Biochemist: What is the target, and where does the antibody sit on it?

Structural biologist: It is a cytoplasmic protein from Streptococcus, or possibly one domain of it. The antibody Fv covers several strands, neighboring loops and a little helix.

Biochemist: Here are the sequences, numbered sequentially along each chain.

Target: MEIKDLVLKNDILKDLVYLGQLETLSNFNGEKGQFQVHQVTDRKGMIFHVVTKASADLFEMKSAIELVNPVFFVDERYGASMTPALNVQAEKIVKK

Starting Fv: VH: QVQLQESGPGLVKPSETLSLTCTVSGFSVDDSMWHWVRQAPGKGLEWLGVIVDDMEPIYNTPFTSRLTISVDTSKNQFSLKLSSVTAADTAVYYCARQVKGGFEHWGQGTLVTVSS VL: EIVLTQSPDFQSVTPKEKVTITCRASYYVSDNLHWYQQKPDQSPKLLIKHASTLQSGIPSRFSGSGSGTDFTLTINSLEAEDAATYYCQQTYGYPITFGQGTKLEIK

Predicted complex (target, then binder):
């Protein structure tokens, strides 16, 4: 099943800070390739997992960043119950 | 060489505020996150929260209304305040440094007893 | 909240034997699972990072395996100094959580 587009609130994606890379994937959402899972925060106590295609771009911890074309998704590998973090897919991360 | 040391009163009265400081020496980190963890006598480890620089901390859910974590960069310290304590807050309190996922550095721990 | 359940809670083991401790996560954590050893009146000590990466200074008799939700810590030839409580920890989701601990006693 593919993850449908979900729009929760655009405001929570507007002031993001990079925390680091969690993992690399060779497959995501039915697509083979190289993907990176990043950890970011809204500075207000929320943590997001952001999936992008792999990139050579390096971001330092605490860097202000923006997401390009972000889409929320539900991780269905083990049900839809991951409460402590939101899952976002983005085309890429850019420095602000 | 990174060293962490907790300091603060070992005895706190019920309903008062528990206040601890972690003094960091040997390193200032770009990619580190600073944590508080506690352990009640004979019990397991309980994560309290994390702070990154001057950002708003992330707290464990039961503590969001009582816990404050803060940083003093001029003293290379970070601190914990836990308000309205009860006997259930009696524990050894640890500060810890996260390095690429794992908590590689821990303070020695300080026992805080909540008693009348 | 991602709950980590360790098995067993307690084990008494003869030296030189192999010990296996398991940790099961209630939700996917990839390889963001870490193992700690804690001896009485001491701080936790990181043994294994990211499921299987042995930390510097930790004896090679310790190893870790697993990914996703099921993880194992193995001690291949138990020594007396390995008597301790062992904790798994996940750092994939917030809040960060620990397993309930496995107390290992040497006969």
């Amino acid at each position: 099943m593919e993850i449908k587009d979900l729009v929760l609130k655009n405001d929570i994606l507007k002031d993001l800070v990079y925390l680091g890379q969690l993992e690399t994937l060779s497959n995501f959402n039915g697509e083979k390739g190289q993907f990176q899972v990043h950890q970011v925060t809204d500075r207000k106590g929320m943590i997001f997992h952001v999936v992008t295609k792999a990139s050579a771009d390096l971001f330092e911890m605490k860097s202000a960043i923006e997401l390009v074309n972000p889409v929320f998704f539900v991780d269905e590998r083990y049900g839809a119950s991951m409460t402590p973090a939101l899952n976002v897919q983005a085309e890429k991360i850019v420095k602000k | 060489q990174v060293q962490l040391q907790e300091s603060g009163p070992g005895l706190v009265k019920p309903s008062e505020t528990l206040s601890l400081t972690c003094t960091v020496s040997g390193f200032s980190v770009d990619d580190s996150m600073w944590h508080w963890v506690r352990q009640a006598p004979g019990k397991g480890l309980e994560w309290l929260g994390v702070i990154v620089d001057d950002m708003e901390p992330i707290y464990n859910t039961p503590f969001t209304s009582r816990l404050t974590i803060s940083v003093d960069t001029s003293k290379n310290q970070f601190s914990l305040k836990l308000s309205s304590v009860t006997a259930a807050d009696t524990a050894v309190y640890y500060c810890a440094r996260q390095v690429k996922g794992g908590f590689e550095h821990w303070g020695q721990g300080t026992l805080v007893t909540v008693s009348s | 909240e991602i709950v980590l359940t360790q098995s067993p809670d307690f084990q008494s083991v003869t030296p030189k034997e192999k010990v296996t401790i398991t940790c099961r996560a209630s939700y996917y954590v990839s390889d963001n699972l870490h193992w700690y050893q804690q001896k009485p009146d001491q701080s936790p000590k990181l043994l294994i990072k990211h499921a299987s990466t042995l930390q510097s200074g930790i004896p090679s008799r310790f190893s870790g395996s697993g990914s996703g939700t099921d993880f194992t810590l193995t001690i291949n030839s138990l020594e007396a100094e390995d008597a301790a409580t062992y904790y798994c920890q996940q750092t994939y989701g917030y809040p960060i959580t620990f397993g309930q601990g496995t107390k290992l006693e040497i006969k």

What holds them together?

Structural biologist: Every structure here is modeled, and every verdict on binding is a prediction drawn from it, not a measurement. Heavy M33 rests on target M61, heavy V52 and D53 meet target K62, and heavy M55, E56 and I58 continue across target V17, R43 to G45, and I47. Light Y27, Y28, S30 and Y94 touch target Y78, R77, E23 and I47, respectively.

Biochemist: How does the first trial, heavy D53E, fare?

Structural biologist: It is predicted to be strongly beneficial and becomes the incumbent, the design to beat. In CDR-H2, glutamate keeps aspartate's salt bridge to target K62 and adds a backbone hydrogen bond with it, perhaps because the extra methylene allows better geometry. Light Y92 also gains contact with target P84.

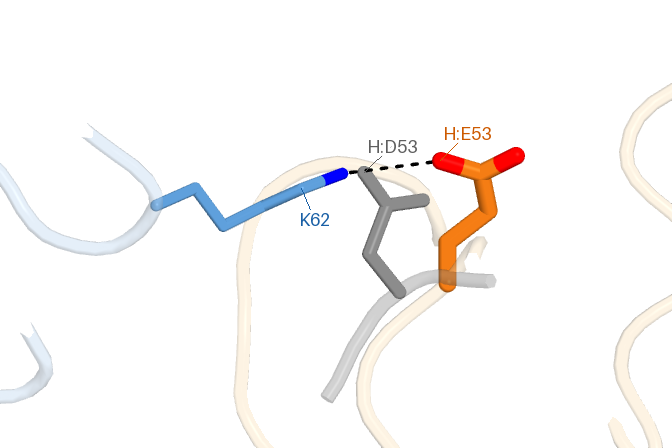
Heavy D53E beside target K62, with the old side chain gray, the new one orange and the target blue. These views use one predicted model apiece and draw its polar contacts as dashes; the description keeps to bonds found in a majority of the models.

Biochemist: What about heavy E53R/D54Y?

Structural biologist: That pair is predicted to be strongly deleterious. The two acids form salt bridges with target K62 and R43, while the variant has no reliable pose. Losing both and placing arginine near lysine is a plausible cause.

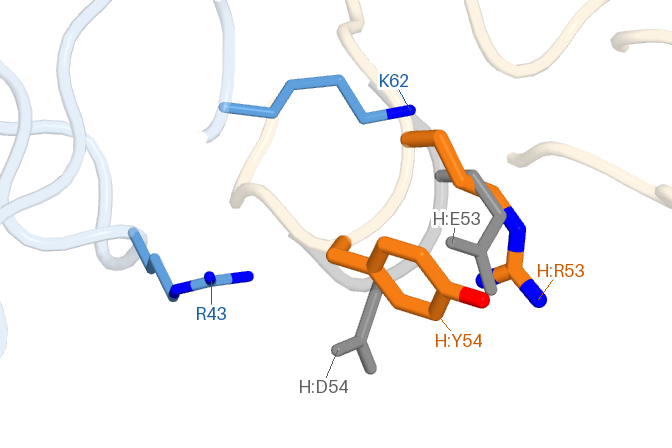
Heavy E53R/D54Y with target R43 and K62.

Biochemist: And light Y94Q, in CDR-L3?

Structural biologist: The prediction is strongly deleterious. Tyrosine lies against target I47; glutamine instead bonds to that residue's backbone and makes a main-chain hydrogen bond with target P84. Contacts also rearrange elsewhere. The new bonds apparently cannot replace a ring covering a hydrophobic side chain.

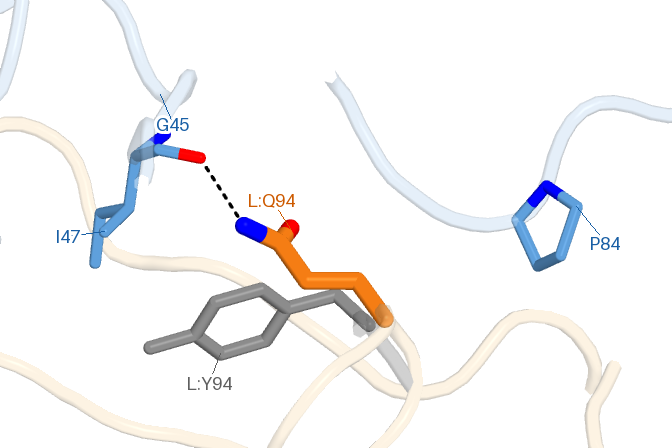
Light Y94Q with target G45, I47 and P84, the old binder laid onto the new pose.

Biochemist: What does heavy E53L with light G93L do?

Structural biologist: It is predicted to be strongly deleterious, with no dependable pose. Leucine cannot keep the salt bridge to target K62, and added bulk may not fit where light G93 grazes target P84. Either could be responsible.

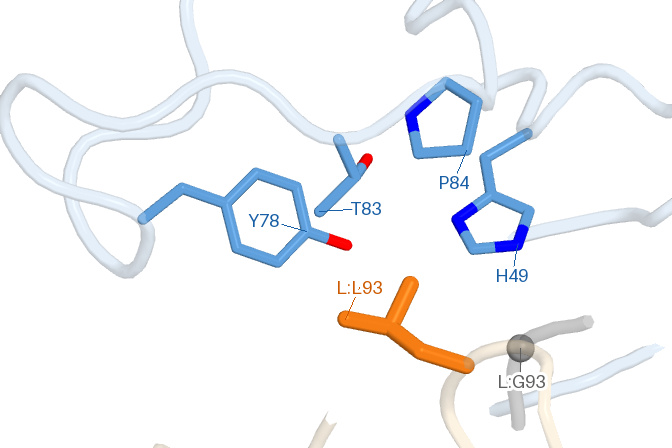
Light G93L among target H49, Y78, T83 and P84.

Biochemist: How about light Y28S, in CDR-L1?

Structural biologist: This change is predicted to be deleterious. Tyrosine spans target E23, R77 and Y78 and hydrogen-bonds to the glutamate. Serine only brushes target R77, presumably being too short to reach the rest.

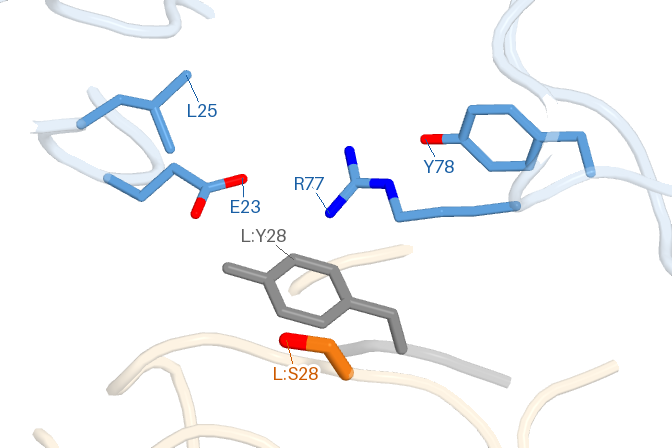
Light Y28S with target E23, L25, R77 and Y78.

Biochemist: And heavy D30G/V52L?

Structural biologist: Together they are predicted to be strongly deleterious. Glycine in CDR-H1 keeps the backbone hydrogen bond to target K62, and leucine touches that lysine as valine does. Heavy M55 loses contact with it, but that hardly explains so large an effect.

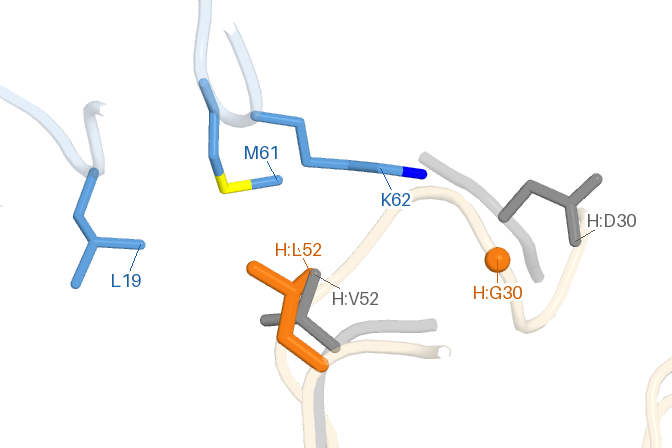
Heavy D30G/V52L with target L19, M61 and K62.

Biochemist: What happens with light Y94A?

Structural biologist: Alanine is predicted to be strongly deleterious, and its complex cannot be placed with confidence. A methyl group would cover little of target I47. Alongside the glutamine result, this suggests the position needs a large packing surface.

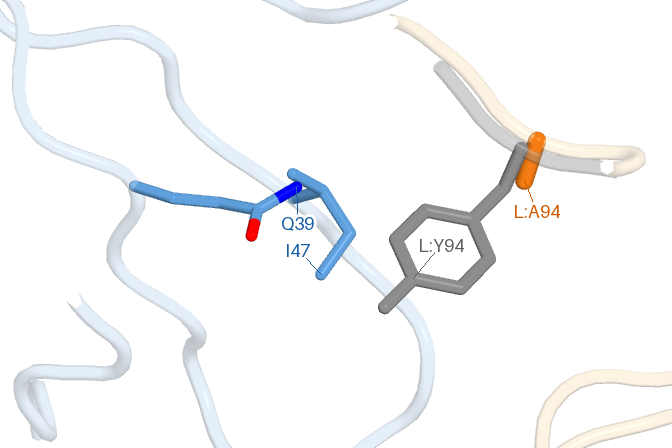
Light Y94A with target Q39 and I47.

Biochemist: And heavy M55Q?

Structural biologist: That is predicted to be strongly deleterious too. Methionine nestles among target V17, R43 and K62, whereas glutamine yields no trustworthy pose. Though similar in length, an amide probably suits the valine and the basic residues' hydrocarbon stems poorly.

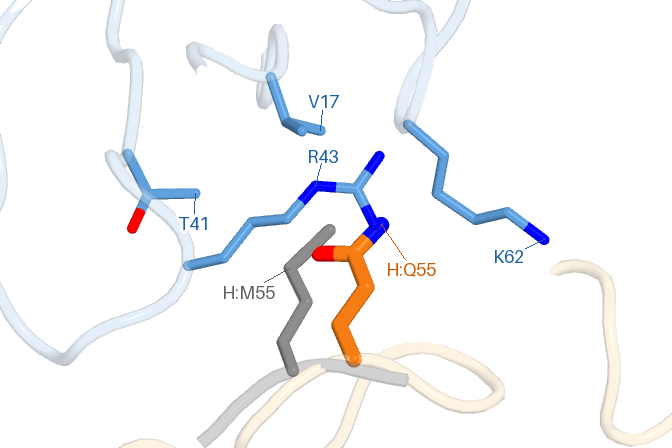
Heavy M55Q with target V17, T41, R43 and K62.

Biochemist: How does heavy D30E with light Y27Q come out?

Structural biologist: The combination is predicted to be strongly deleterious. Heavy E30 keeps the backbone bond to target K62. Light Q27 retains tyrosine's contact with target Y78 but not target M82. Target E23 also loses light Y28 and ends up near light D31, where the like charges may repel.

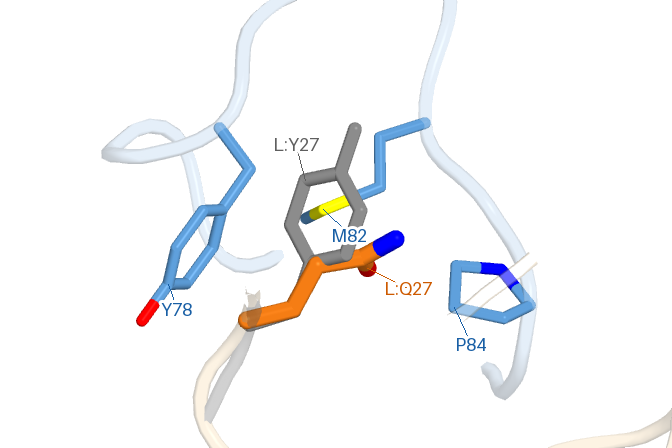
Light Y27Q with target Y78, M82 and P84, the old binder laid onto the new pose.

Biochemist: What about heavy I58N, in CDR-H2?

Structural biologist: It is predicted to be beneficial and joins heavy D53E in the incumbent. Asparagine preserves isoleucine's contact with target I47 and adds a hydrogen bond to the backbone of target G45, which a hydrocarbon side chain cannot make. That seems to outweigh light Y92 leaving target P84.

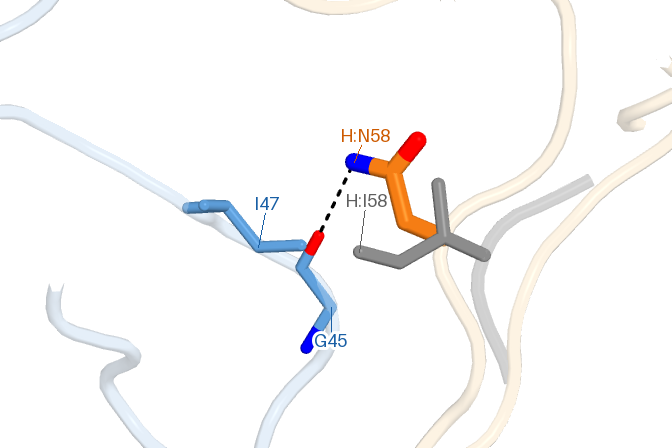
Heavy I58N with target G45 and I47.

Biochemist: And heavy D30E with light D31S?

Structural biologist: This pair is predicted to be beneficial, and both changes carry forward. Heavy E30 keeps the backbone bond to target K62. Light D31 only skims target L22, but serine hydrogen-bonds to target E23. The pose shifts: heavy M33 reaches target Q39, heavy V52 moves from target K62 to L19, heavy N58 leaves target I47, and light Y28 loses its bond to target E23. Replacing an acid with a hydroxyl near that glutamate may help, though neither change is tested alone.

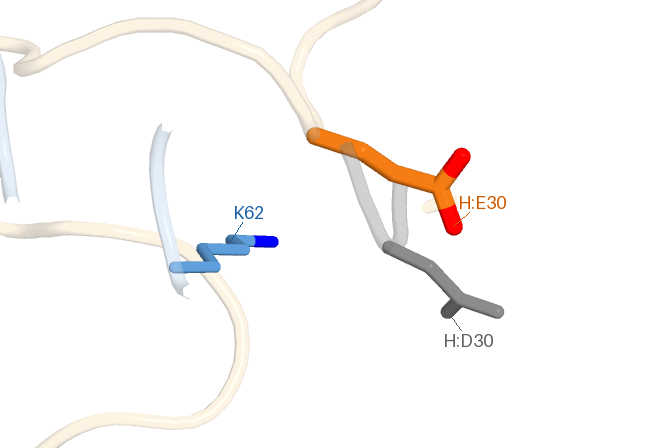
Heavy D30E beside target K62.

Biochemist: What does light Y27F/Y92F do?

Structural biologist: It is predicted to be neutral, so the incumbent stays. Light F27 still touches target P84 but gives up target D75, Y78 and a hydrogen bond to target T83. Light F92 stays against target A85 and N87 without bonding to the latter. The two hydroxyls appear to add little overall.

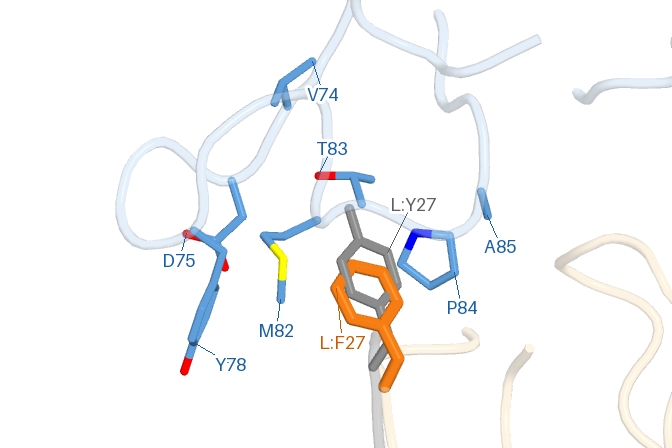
Light Y27F with target D75, Y78, T83, P84 and their neighbors.

Biochemist: How about heavy N58D with light G93Q?

Structural biologist: The prediction is strongly deleterious. Aspartate touches target G45 but loses the backbone bond, probably because it lacks asparagine's donor group. Light Q93 presses on target A85, which glycine scarcely reaches. Hydrogen bonds from heavy Q98 to target Q39 and light Y27 to target T83 also disappear. The two changes' effects cannot be separated.

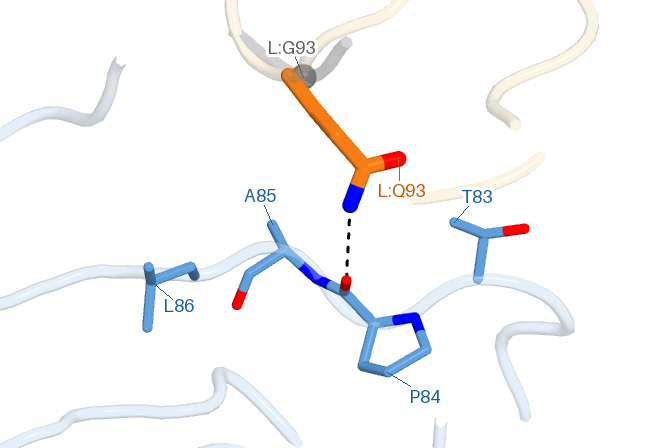
Light G93Q with target T83, P84, A85 and L86.

Biochemist: And heavy M55I/G101V?

Structural biologist: That trial is predicted to be deleterious. Isoleucine keeps target V17 and R43 but trades target K62 for T41. In CDR-H3, glycine's faint contact with target L22 gives way to a valine with no steady partner, and heavy M33 and Q98 both lose target Q39. Either branched side chain might disturb the fit.

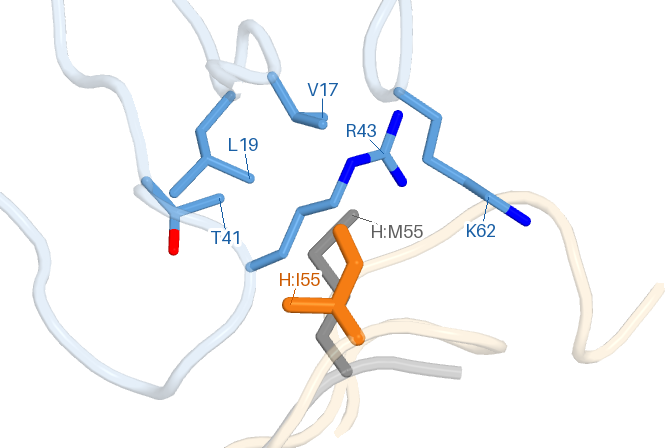
Heavy M55I with target V17, L19, T41, R43 and K62.

Biochemist: What about heavy N58S?

Structural biologist: Serine is predicted to be neutral, and the incumbent keeps asparagine. Serine also bonds to the backbone of target G45 and sits against that residue, suggesting that either small donor serves.

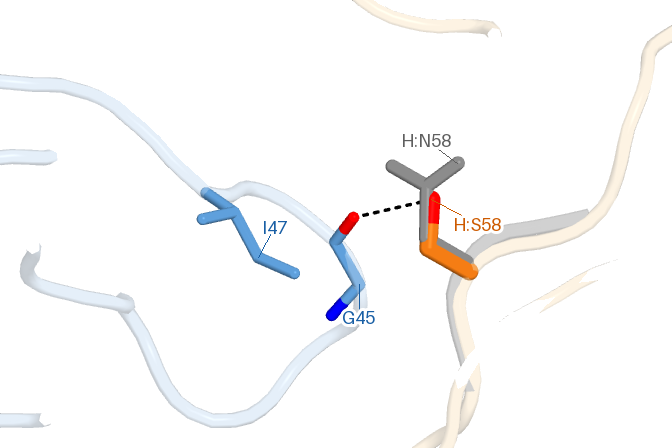
Heavy N58S with target G45 and I47.

Biochemist: Which design is best overall?

Structural biologist: The one carrying heavy D30E/D53E/I58N and light D31S. It is predicted to bind far better than the start, with a confidently modeled interface.

Its sequence: VH: QVQLQESGPGLVKPSETLSLTCTVSGFSVEDSMWHWVRQAPGKGLEWLGVIVEDMEPNYNTPFTSRLTISVDTSKNQFSLKLSSVTAADTAVYYCARQVKGGFEHWGQGTLVTVSS VL: EIVLTQSPDFQSVTPKEKVTITCRASYYVSSNLHWYQQKPDQSPKLLIKHASTLQSGIPSRFSGSGSGTDFTLTINSLEAEDAATYYCQQTYGYPITFGQGTKLEIK

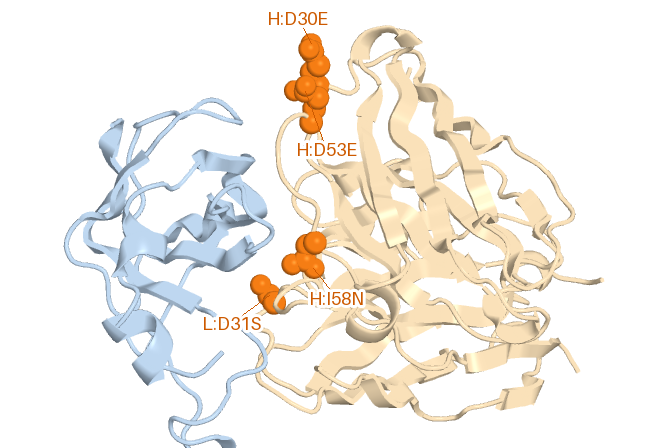
The whole complex, target pale blue and binder pale orange, with heavy D30E/D53E/I58N and light D31S as orange spheres.

Biochemist: So what does this target want from a binder?

Structural biologist: The predictions favor acids facing its basic loops: heavy E53 at target K62 and heavy D54 at target R43. They favor methionine at heavy 55, a small hydrogen-bond donor at heavy 58 for target G45, and tyrosines at light 94, over target I47, and light 28. Light S31, facing target E23, is supported only together with heavy E30. Light 27 and 92 tolerate phenylalanine together.

They argue against glutamine at heavy 55 and against stripping the ring from light 28 or 94. Removing the CDR-H2 acids, putting an acid at heavy 58, or enlarging heavy V52, heavy G101 or light G93 also looks unfavorable, though that evidence comes only from paired changes.